# A minibinder against a Citrus Rad60/SUMO-like domain

The target is a Rad60/SUMO-like domain-containing protein from Citrus.

Target sequence: MEKSPDNIPDQHFINLVVKGQDNDPLYFEFRRDWEIKKLLITYCEKKDAQYGTFPFLINGNRFPHIRTPDQLGLKDGDEIVATFYAGGA

Starting binder sequence: MIEELEKALEKYGNYEYIKVHKPDSSSKDTWVVYYPDKDGNQRLFMFDKDDEEAIKYLIELLQ

Folding the sequences together gives this model.
Amino acid sequence: MEKSPDNIPDQHFINLVVKGQDNDPLYFEFRRDWEIKKLLITYCEKKDAQYGTFPFLINGNRFPHIRTPDQLGLKDGDEIVATFYAGGA
Amino acid sequence: MIEELEKALEKYGNYEYIKVHKPDSSSKDTWVVYYPDKDGNQRLFMFDKDDEEAIKYLIELLQ
Repeated sequence: MEKSPDNIPDQHFINLVVKGQDNDPLYFEFRRDWEIKKLLITYCEKKDAQYGTFPFLINGNRFPHIRTPDQLGLKDGDEIVATFYAGGA
Repeated sequence: MIEELEKALEKYGNYEYIKVHKPDSSSKDTWVVYYPDKDGNQRLFMFDKDDEEAIKYLIELLQ
């Protein structure tokens, strides 16, 4: 089996996956220096939901959406979880 | 460069791209290409519409 050398993303891009409760994750090629908010807005649009509908978690923790993948310490293939609102008001 | 990208995407047969509207007025328009990659995963590639390096990278990735 031949493995393509182009399977590794460019240094300026990172692969991220957003998994929701719908068993239909979306895989993103995203810039390391862009605010993660752009990715999250796009996820919501593809899921036909308003930005702000889902709490987003990295390793179970919320994070500022104005941070970039580099500022968040994300590495290639990392997962963001789009969860449902689970608690209080 | 968008035209070259669209031609590279035609062989996938199931792609789209959309403009992502942002409430933030300080950013360039972001384009998203939604496509099945060579492994069958649905991917979204996000880029500025005038970022020729990003578009070239995506075109090469689609090869």

Every structure and binding outcome described here comes from prediction rather than experiment.

## The binder's third strand

Bearing the first step's mutations, Arg43Met and Met46Lys, the binder is predicted to bind far less strongly and has no reliable pose. In the starting design, Arg43 hydrogen-bonds to target Asn15 and forms a salt bridge with Glu29, while Met46 nestles among target Phe28, Phe30, Lys38, Leu39 and Thr42. Losing the polar links could contribute, as could placing a charge in this largely hydrophobic pocket.

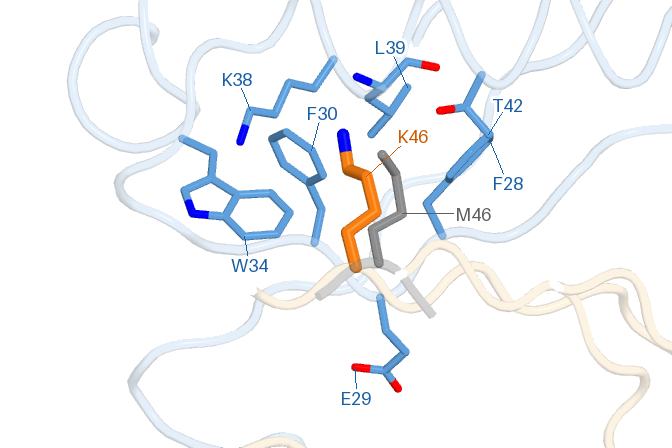
Met46Lys is laid onto the earlier design's pose near target Phe28, Phe30 and Lys38, with the old side chain gray, the new one orange and target residues blue. Throughout, dashed lines are the polar contacts of just the one model drawn; the description keeps to bonds found in a majority of the models.

The binder bearing Asp24Leu and Leu44Ala is predicted to engage the target more tightly than the parent sequence does. Loop position 24 makes no lasting contact in either form. Ala44 gives up target Lys46 but still touches Leu26 and Phe28 and keeps its backbone hydrogen bonds to Tyr27 and Glu29. Binder Gln42 now reaches target Leu26, so a smaller residue may let the strands settle together. Both mutations enter the parent sequence.

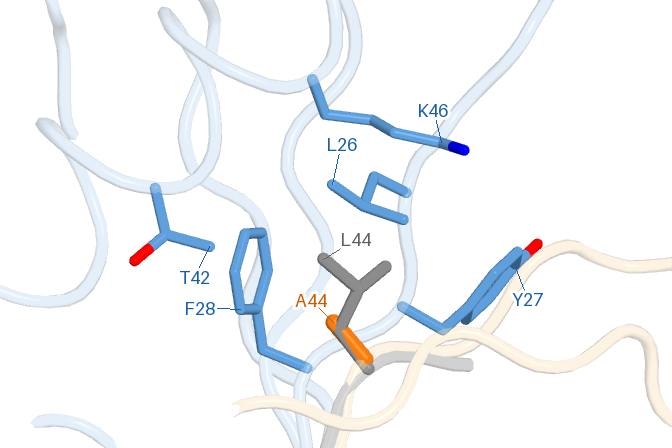
Leu44Ala is shown with target Leu26, Tyr27, Phe28 and Lys46.

Applied to this binder, Asn41Met and Phe47Lys are predicted to be highly detrimental, and no dependable pose emerges. Asn41 normally rests against target Tyr27, and Phe47 only grazes target Trp34. These modest contacts do not explain so large a loss, although replacing an aromatic ring with a charge might disturb the binder's own fold.

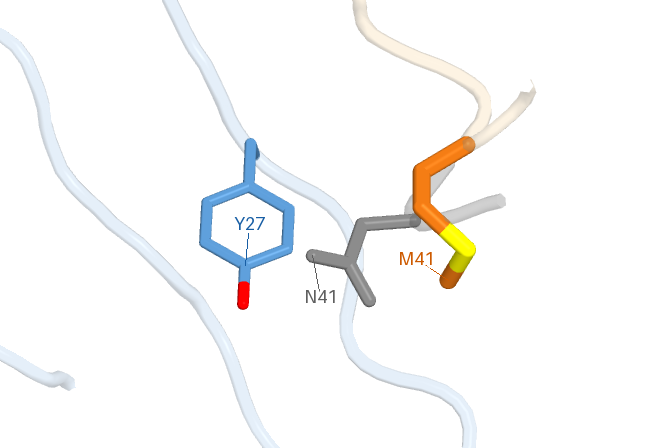
Asn41Met is shown beside target Tyr27.

## The second helix and the loop before it

Set against the parent sequence, the Asp48Pro and Ala54Ile variant binds more weakly in the model. Position 48 still touches target Trp34 and position 54 target Phe13, but the pose shifts. Binder Leu24 gains a backbone hydrogen bond to target Glu45, while binder Thr30, Met46 and Asp51 lose links to target Lys38, Trp34 and Arg31, respectively. Either the rigid proline or the bulkier isoleucine could force this movement.

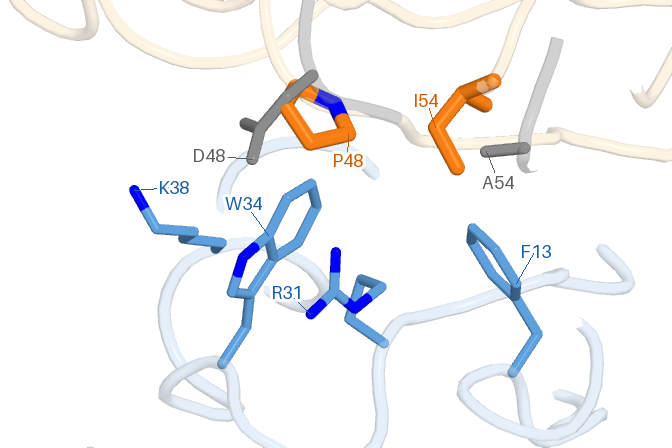
Asp48Pro and Ala54Ile are shown with target Phe13, Arg31, Trp34 and Lys38.

Asp51Ser with Glu53Val registers as probably neutral for predicted affinity. Ser51 forfeits the salt bridge to target Arg31, and binder Met46 slips from target Trp34. Val53, however, replaces a like-charge approach to target Asp10 with simple packing. Lost attraction and relieved repulsion may cancel, and the parent sequence is retained.

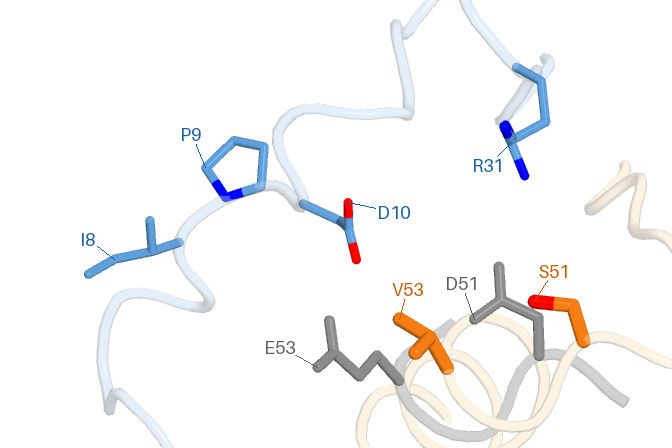
Glu53Val and Asp51Ser are shown with target Pro9, Asp10 and Arg31.

## The groove beside the target's helix

With Tyr34Phe and Met46Ile, the binder's predicted binding strength is about unchanged. On the second strand, Phe34 preserves contact with target Thr42 and Lys46 and adds Leu26, suggesting that the hydroxyl is dispensable. Ile46 retains target Phe28, Phe30, Trp34 and Thr42, but loses Lys38, Leu39 and the backbone bond to Glu29. The pocket appears to accept another aliphatic residue, but neither mutation is kept.

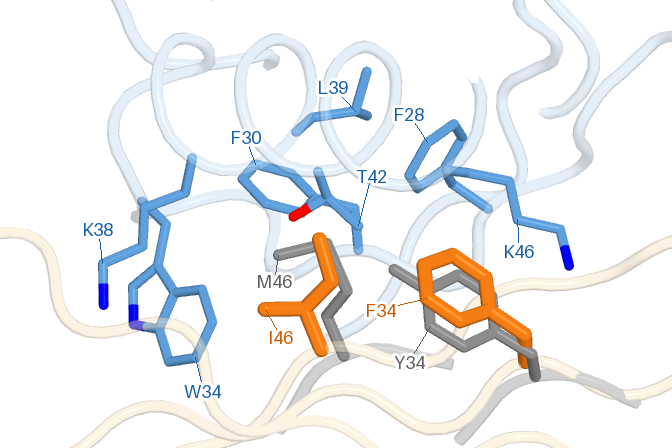
Met46Ile and Tyr34Phe are shown with target Phe28, Phe30, Thr42 and Lys46.

The binder carrying Pro23Trp and Met46Tyr is expected to engage the target far less tightly than the parent sequence, and cannot be placed with confidence. Pro23 ordinarily lies against target Lys38, which also borders the pocket holding binder Met46. Two large rings may crowd this region, though their separate effects are unknown.

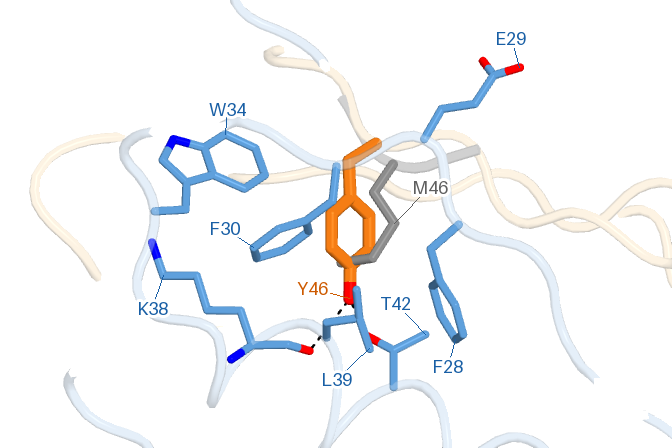
Met46Tyr is shown among target Phe28, Phe30, Trp34, Lys38 and Leu39.

Ser25Tyr and Asn41Val are together predicted to be neutral for binding, and are not adopted. Loop residue 25 trades a hydrogen bond to target Glu35 for packing against it, and Val41 maintains contact with target Tyr27. Binder Arg43 loses its polar links to target Asn15 and Glu29 at no evident net cost, which casts more suspicion on Met46Lys in the first step.

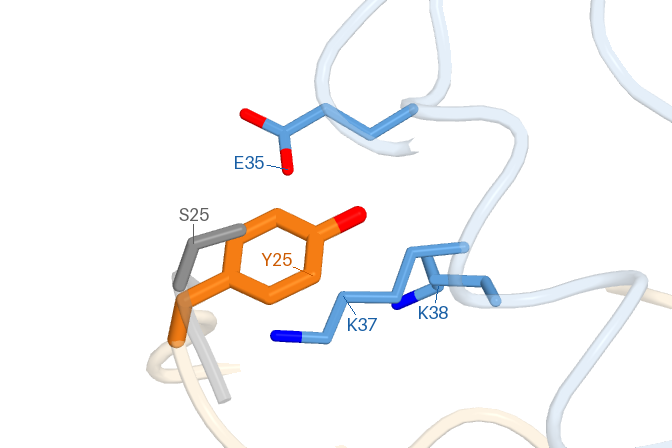
Ser25Tyr is shown near target Glu35, Lys37 and Lys38.

## The target's sheet around Phe13 and Glu29

Compared with the parent sequence, the Phe45Tyr and Glu53Asn variant binds about equally in the prediction. Tyr45, on the third strand, covers target Phe13 and Glu29 as phenylalanine does. Asn53 removes the like charge near target Asp10 but forms no lasting contact. Neither offers a new interaction, and neither is carried forward.

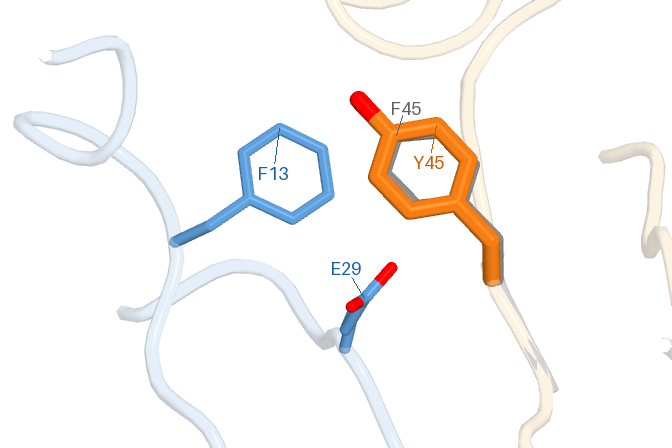
Phe45Tyr is shown with target Phe13 and Glu29.

Lys19Tyr with Tyr57Leu likewise reads as no real change in computed affinity, so the parent sequence stands. Tyr19, on the first strand, abandons a salt bridge to target Glu45, suggesting that this ion pair contributes little. On the second helix, position 57 merely exchanges a glancing contact with target Glu29 for one with Phe13.

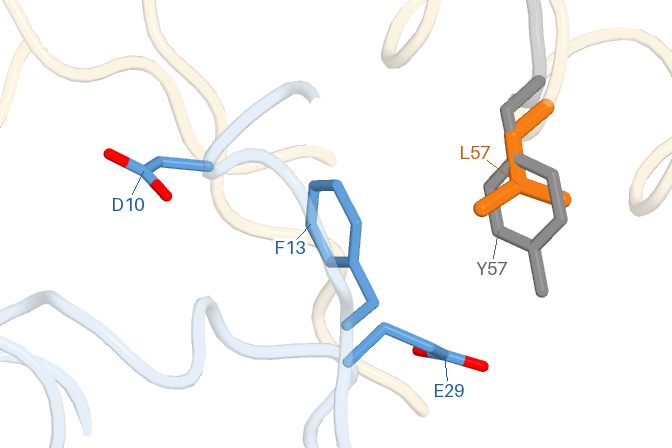
Tyr57Leu is shown near target Asp10, Phe13 and Glu29.

Bearing Tyr34Asn and Phe45Val, the binder is predicted to bind much less strongly, with no trustworthy pose. The step removes one ring from target Thr42 and Lys46 and another from target Phe13 and Glu29. The smaller replacements presumably cover less surface, but this pairing cannot show which loss matters more.

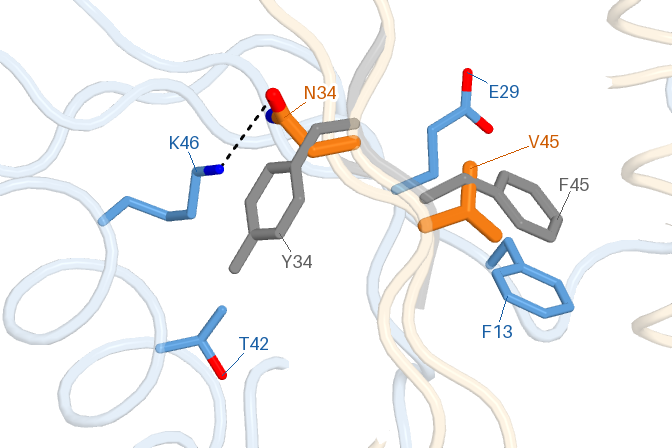
Tyr34Asn and Phe45Val are shown with target Phe13, Glu29, Thr42 and Lys46.

The binder bearing Ala44Gly and Tyr57Arg engages the target more tightly than the parent sequence does, according to the model. Gly44 sheds the contacts with target Leu26 and Phe28 but keeps the backbone pairing. Arg57 turns a marginal touch into a salt bridge with target Glu29 and also lies against Phe13. Elsewhere, binder Val20, His21 and Tyr34 gain contacts with target Thr42, Glu45 and Phe28, respectively. Closer approach and complementary charge may both help, and both mutations join the parent sequence.

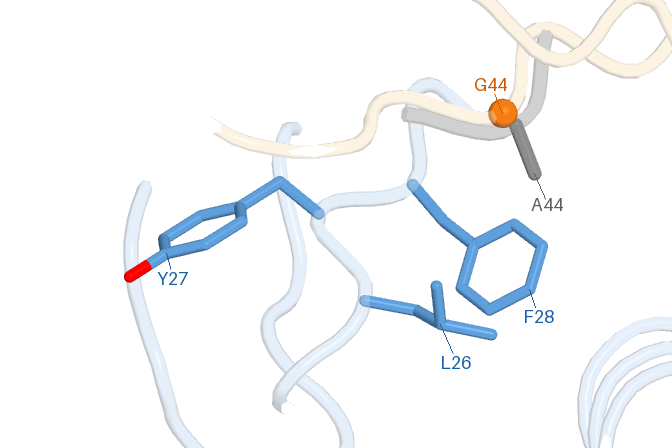
Ala44Gly is shown with target Leu26, Tyr27 and Phe28.

Applied to the new parent sequence, Ser26Asp and Phe45Val are predicted to be neutral and are not retained. Loop residue Asp26 turns a faint contact with target Lys38 into a salt bridge, while Val45 loses target Phe13 but keeps Glu29. Valine is evidently tolerable in this setting, which points tentatively to Tyr34Asn in the earlier paired loss.

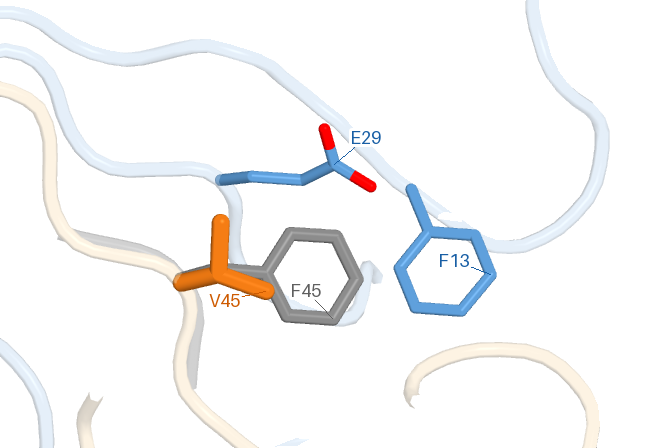
Phe45Val is shown beside target Phe13 and Glu29.

## The flanks of the paired strands

Relative to the parent sequence, the Thr30Ser and Asn41Arg variant is a weaker predicted binder. Arg41 still meets target Tyr27. Loop residue Ser30 keeps target Trp34 but loses both packing and hydrogen bonding with Lys38, and binder His21 loses its backbone bond to target Glu45. Threonine's methyl group may help position the loop, although the arginine could also be responsible.

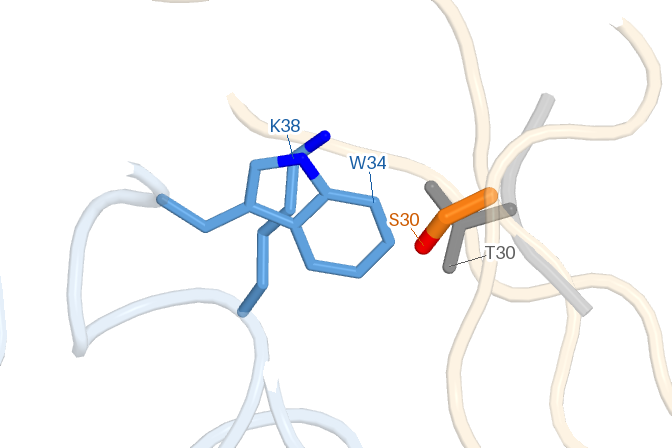
Thr30Ser is shown with target Trp34 and Lys38.

Tyr34Asn with Asp48Glu signals a loss of predicted affinity. Asn34 leaves target Phe28 and scarcely reaches Lys46, while binder Val32, Asn41 and Gln42 lose their packing on the target. Glu48 adds a salt bridge to target Lys38, and binder Tyr35 and Glu53 gain polar links to target Glu29 and Arg31. These gains apparently cannot replace the ring at position 34.

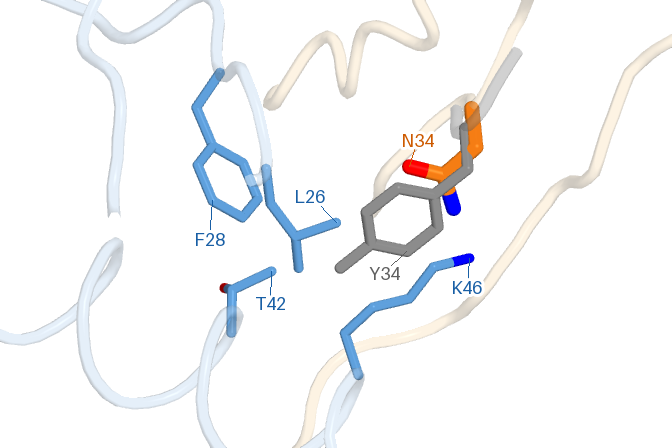
Tyr34Asn is shown with target Leu26, Phe28, Thr42 and Lys46.

With Phe45Val and Leu61Asp, the binder is predicted to bind more strongly, and both mutations pass into the parent sequence. Val45 again keeps only target Glu29, which Leu61 brushes and Asp61 no longer touches. Binder Glu53 gains a salt bridge to target Arg31, while binder Arg43 and Asp48 lose packing on target Tyr27 and Trp34. Since Phe45Val is neutral alongside Ser26Asp, the benefit may depend on Asp61, perhaps through a repositioned second helix, but direct contacts do not explain it.

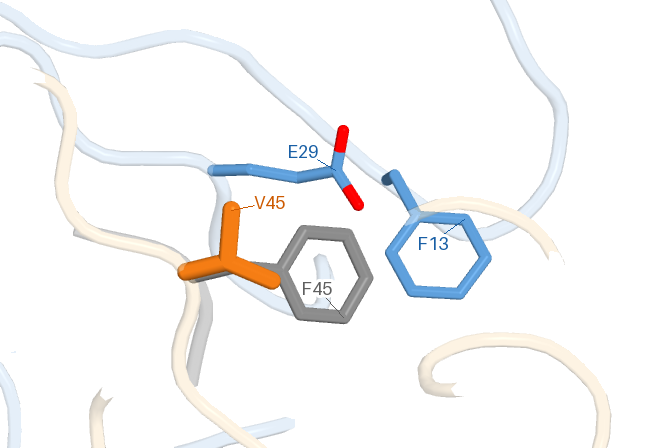
Phe45Val is shown with target Phe13 and Glu29.

The binder bearing Val20Gln and Asp51Tyr is predicted to engage the target less tightly than the parent sequence. Gln20 replaces packing on target Thr42 with a hydrogen bond. Tyr51 touches target Phe13 and hydrogen-bonds to Arg31, but sacrifices the salt bridge. Binder His21 loses its bond to target Glu45 and binder Glu53 leaves target His12, so the larger side chains may displace their neighbours.

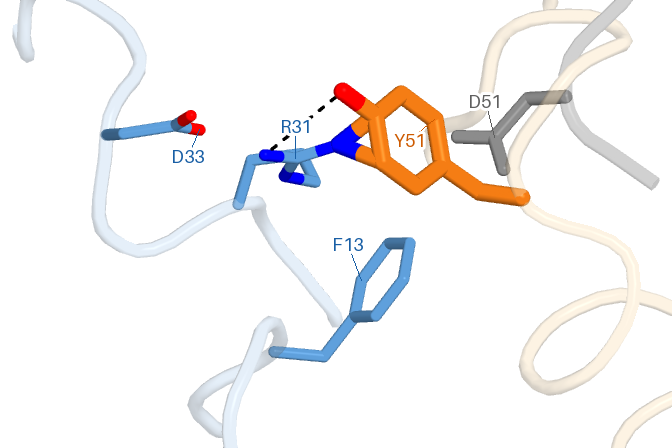
Asp51Tyr is shown with target Phe13, Arg31 and Asp33.

Val20Leu and Met46Ala are together predicted to be strongly detrimental. Leu20 extends from target Thr42 to Ile41 and Glu45, but Ala46 barely reaches target Glu29 and Trp34 and vacates the pocket around Phe28, Phe30 and Leu39. Binder Val45 and Glu53 also lose packing. The empty pocket is the likeliest cause, and new contacts from binder Tyr34 and Asp48 do not compensate.

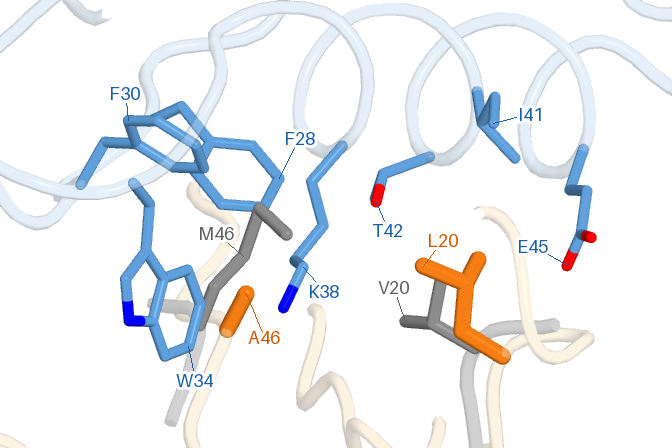
Met46Ala and Val20Leu are shown with target Phe28, Phe30, Trp34, Ile41 and Thr42.

Against the parent sequence, the His21Asn and Phe47Asn variant binds more weakly in the model. Asn21 loses its packing and backbone hydrogen bond with target Glu45, while Asn47 gains a hydrogen bond to target Arg31. Binder Val20 and Thr30 disengage from target Thr42 and Lys38, and binder Glu53 approaches the like-charged target Asp10. A loosened hold on the target's helix may outweigh the new bonds to Arg31, including a salt bridge from binder Asp48.

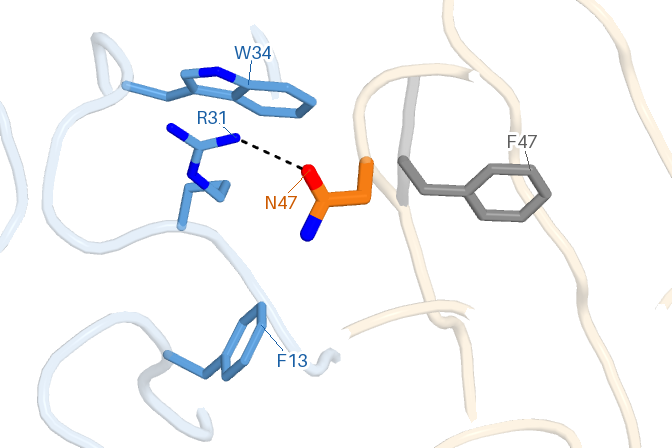
Phe47Asn is shown with target Phe13, Arg31 and Trp34.

## The assembled interface

The best design carries Asp24Leu, Leu44Gly, Phe45Val, Tyr57Arg and Leu61Asp. It has a confidently modelled interface and is predicted to bind far better than the starting design.

Final binder sequence: MIEELEKALEKYGNYEYIKVHKPLSSSKDTWVVYYPDKDGNQRGVMFDKDDEEAIKRLIEDLQ

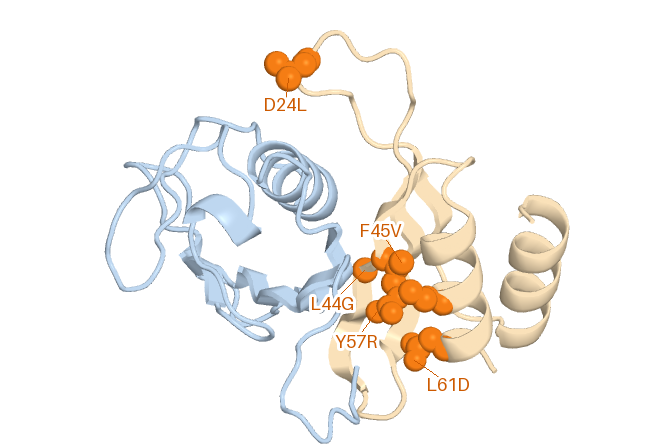
The final complex is shown with the target pale blue, the binder pale orange and the side chains that differ from the start as orange spheres.

The predictions favor a binder strand whose residues 42, 44 and 46 pair through the backbone with target Tyr27 and Glu29, with a very small residue at 44. Position 46 wants a sizeable aliphatic side chain, methionine or possibly isoleucine, for the pocket around target Phe28 and Phe30. Position 34 wants an aromatic ring against target Lys46, whereas position 45 accepts valine or a ring.

Around this core, the favored arrangement places binder Val20, His21 and Thr30 against the target's helix, Arg57 near target Asp10 and Glu29, and acidic residues at 51 and 53 near target Arg31. Because every step pairs two mutations, these preferences remain inferences. The predictions argue against lysine, tyrosine or alanine at 46, asparagine at 34 and, less certainly, polar replacements for Phe47 or added peripheral contacts that unsettle the core.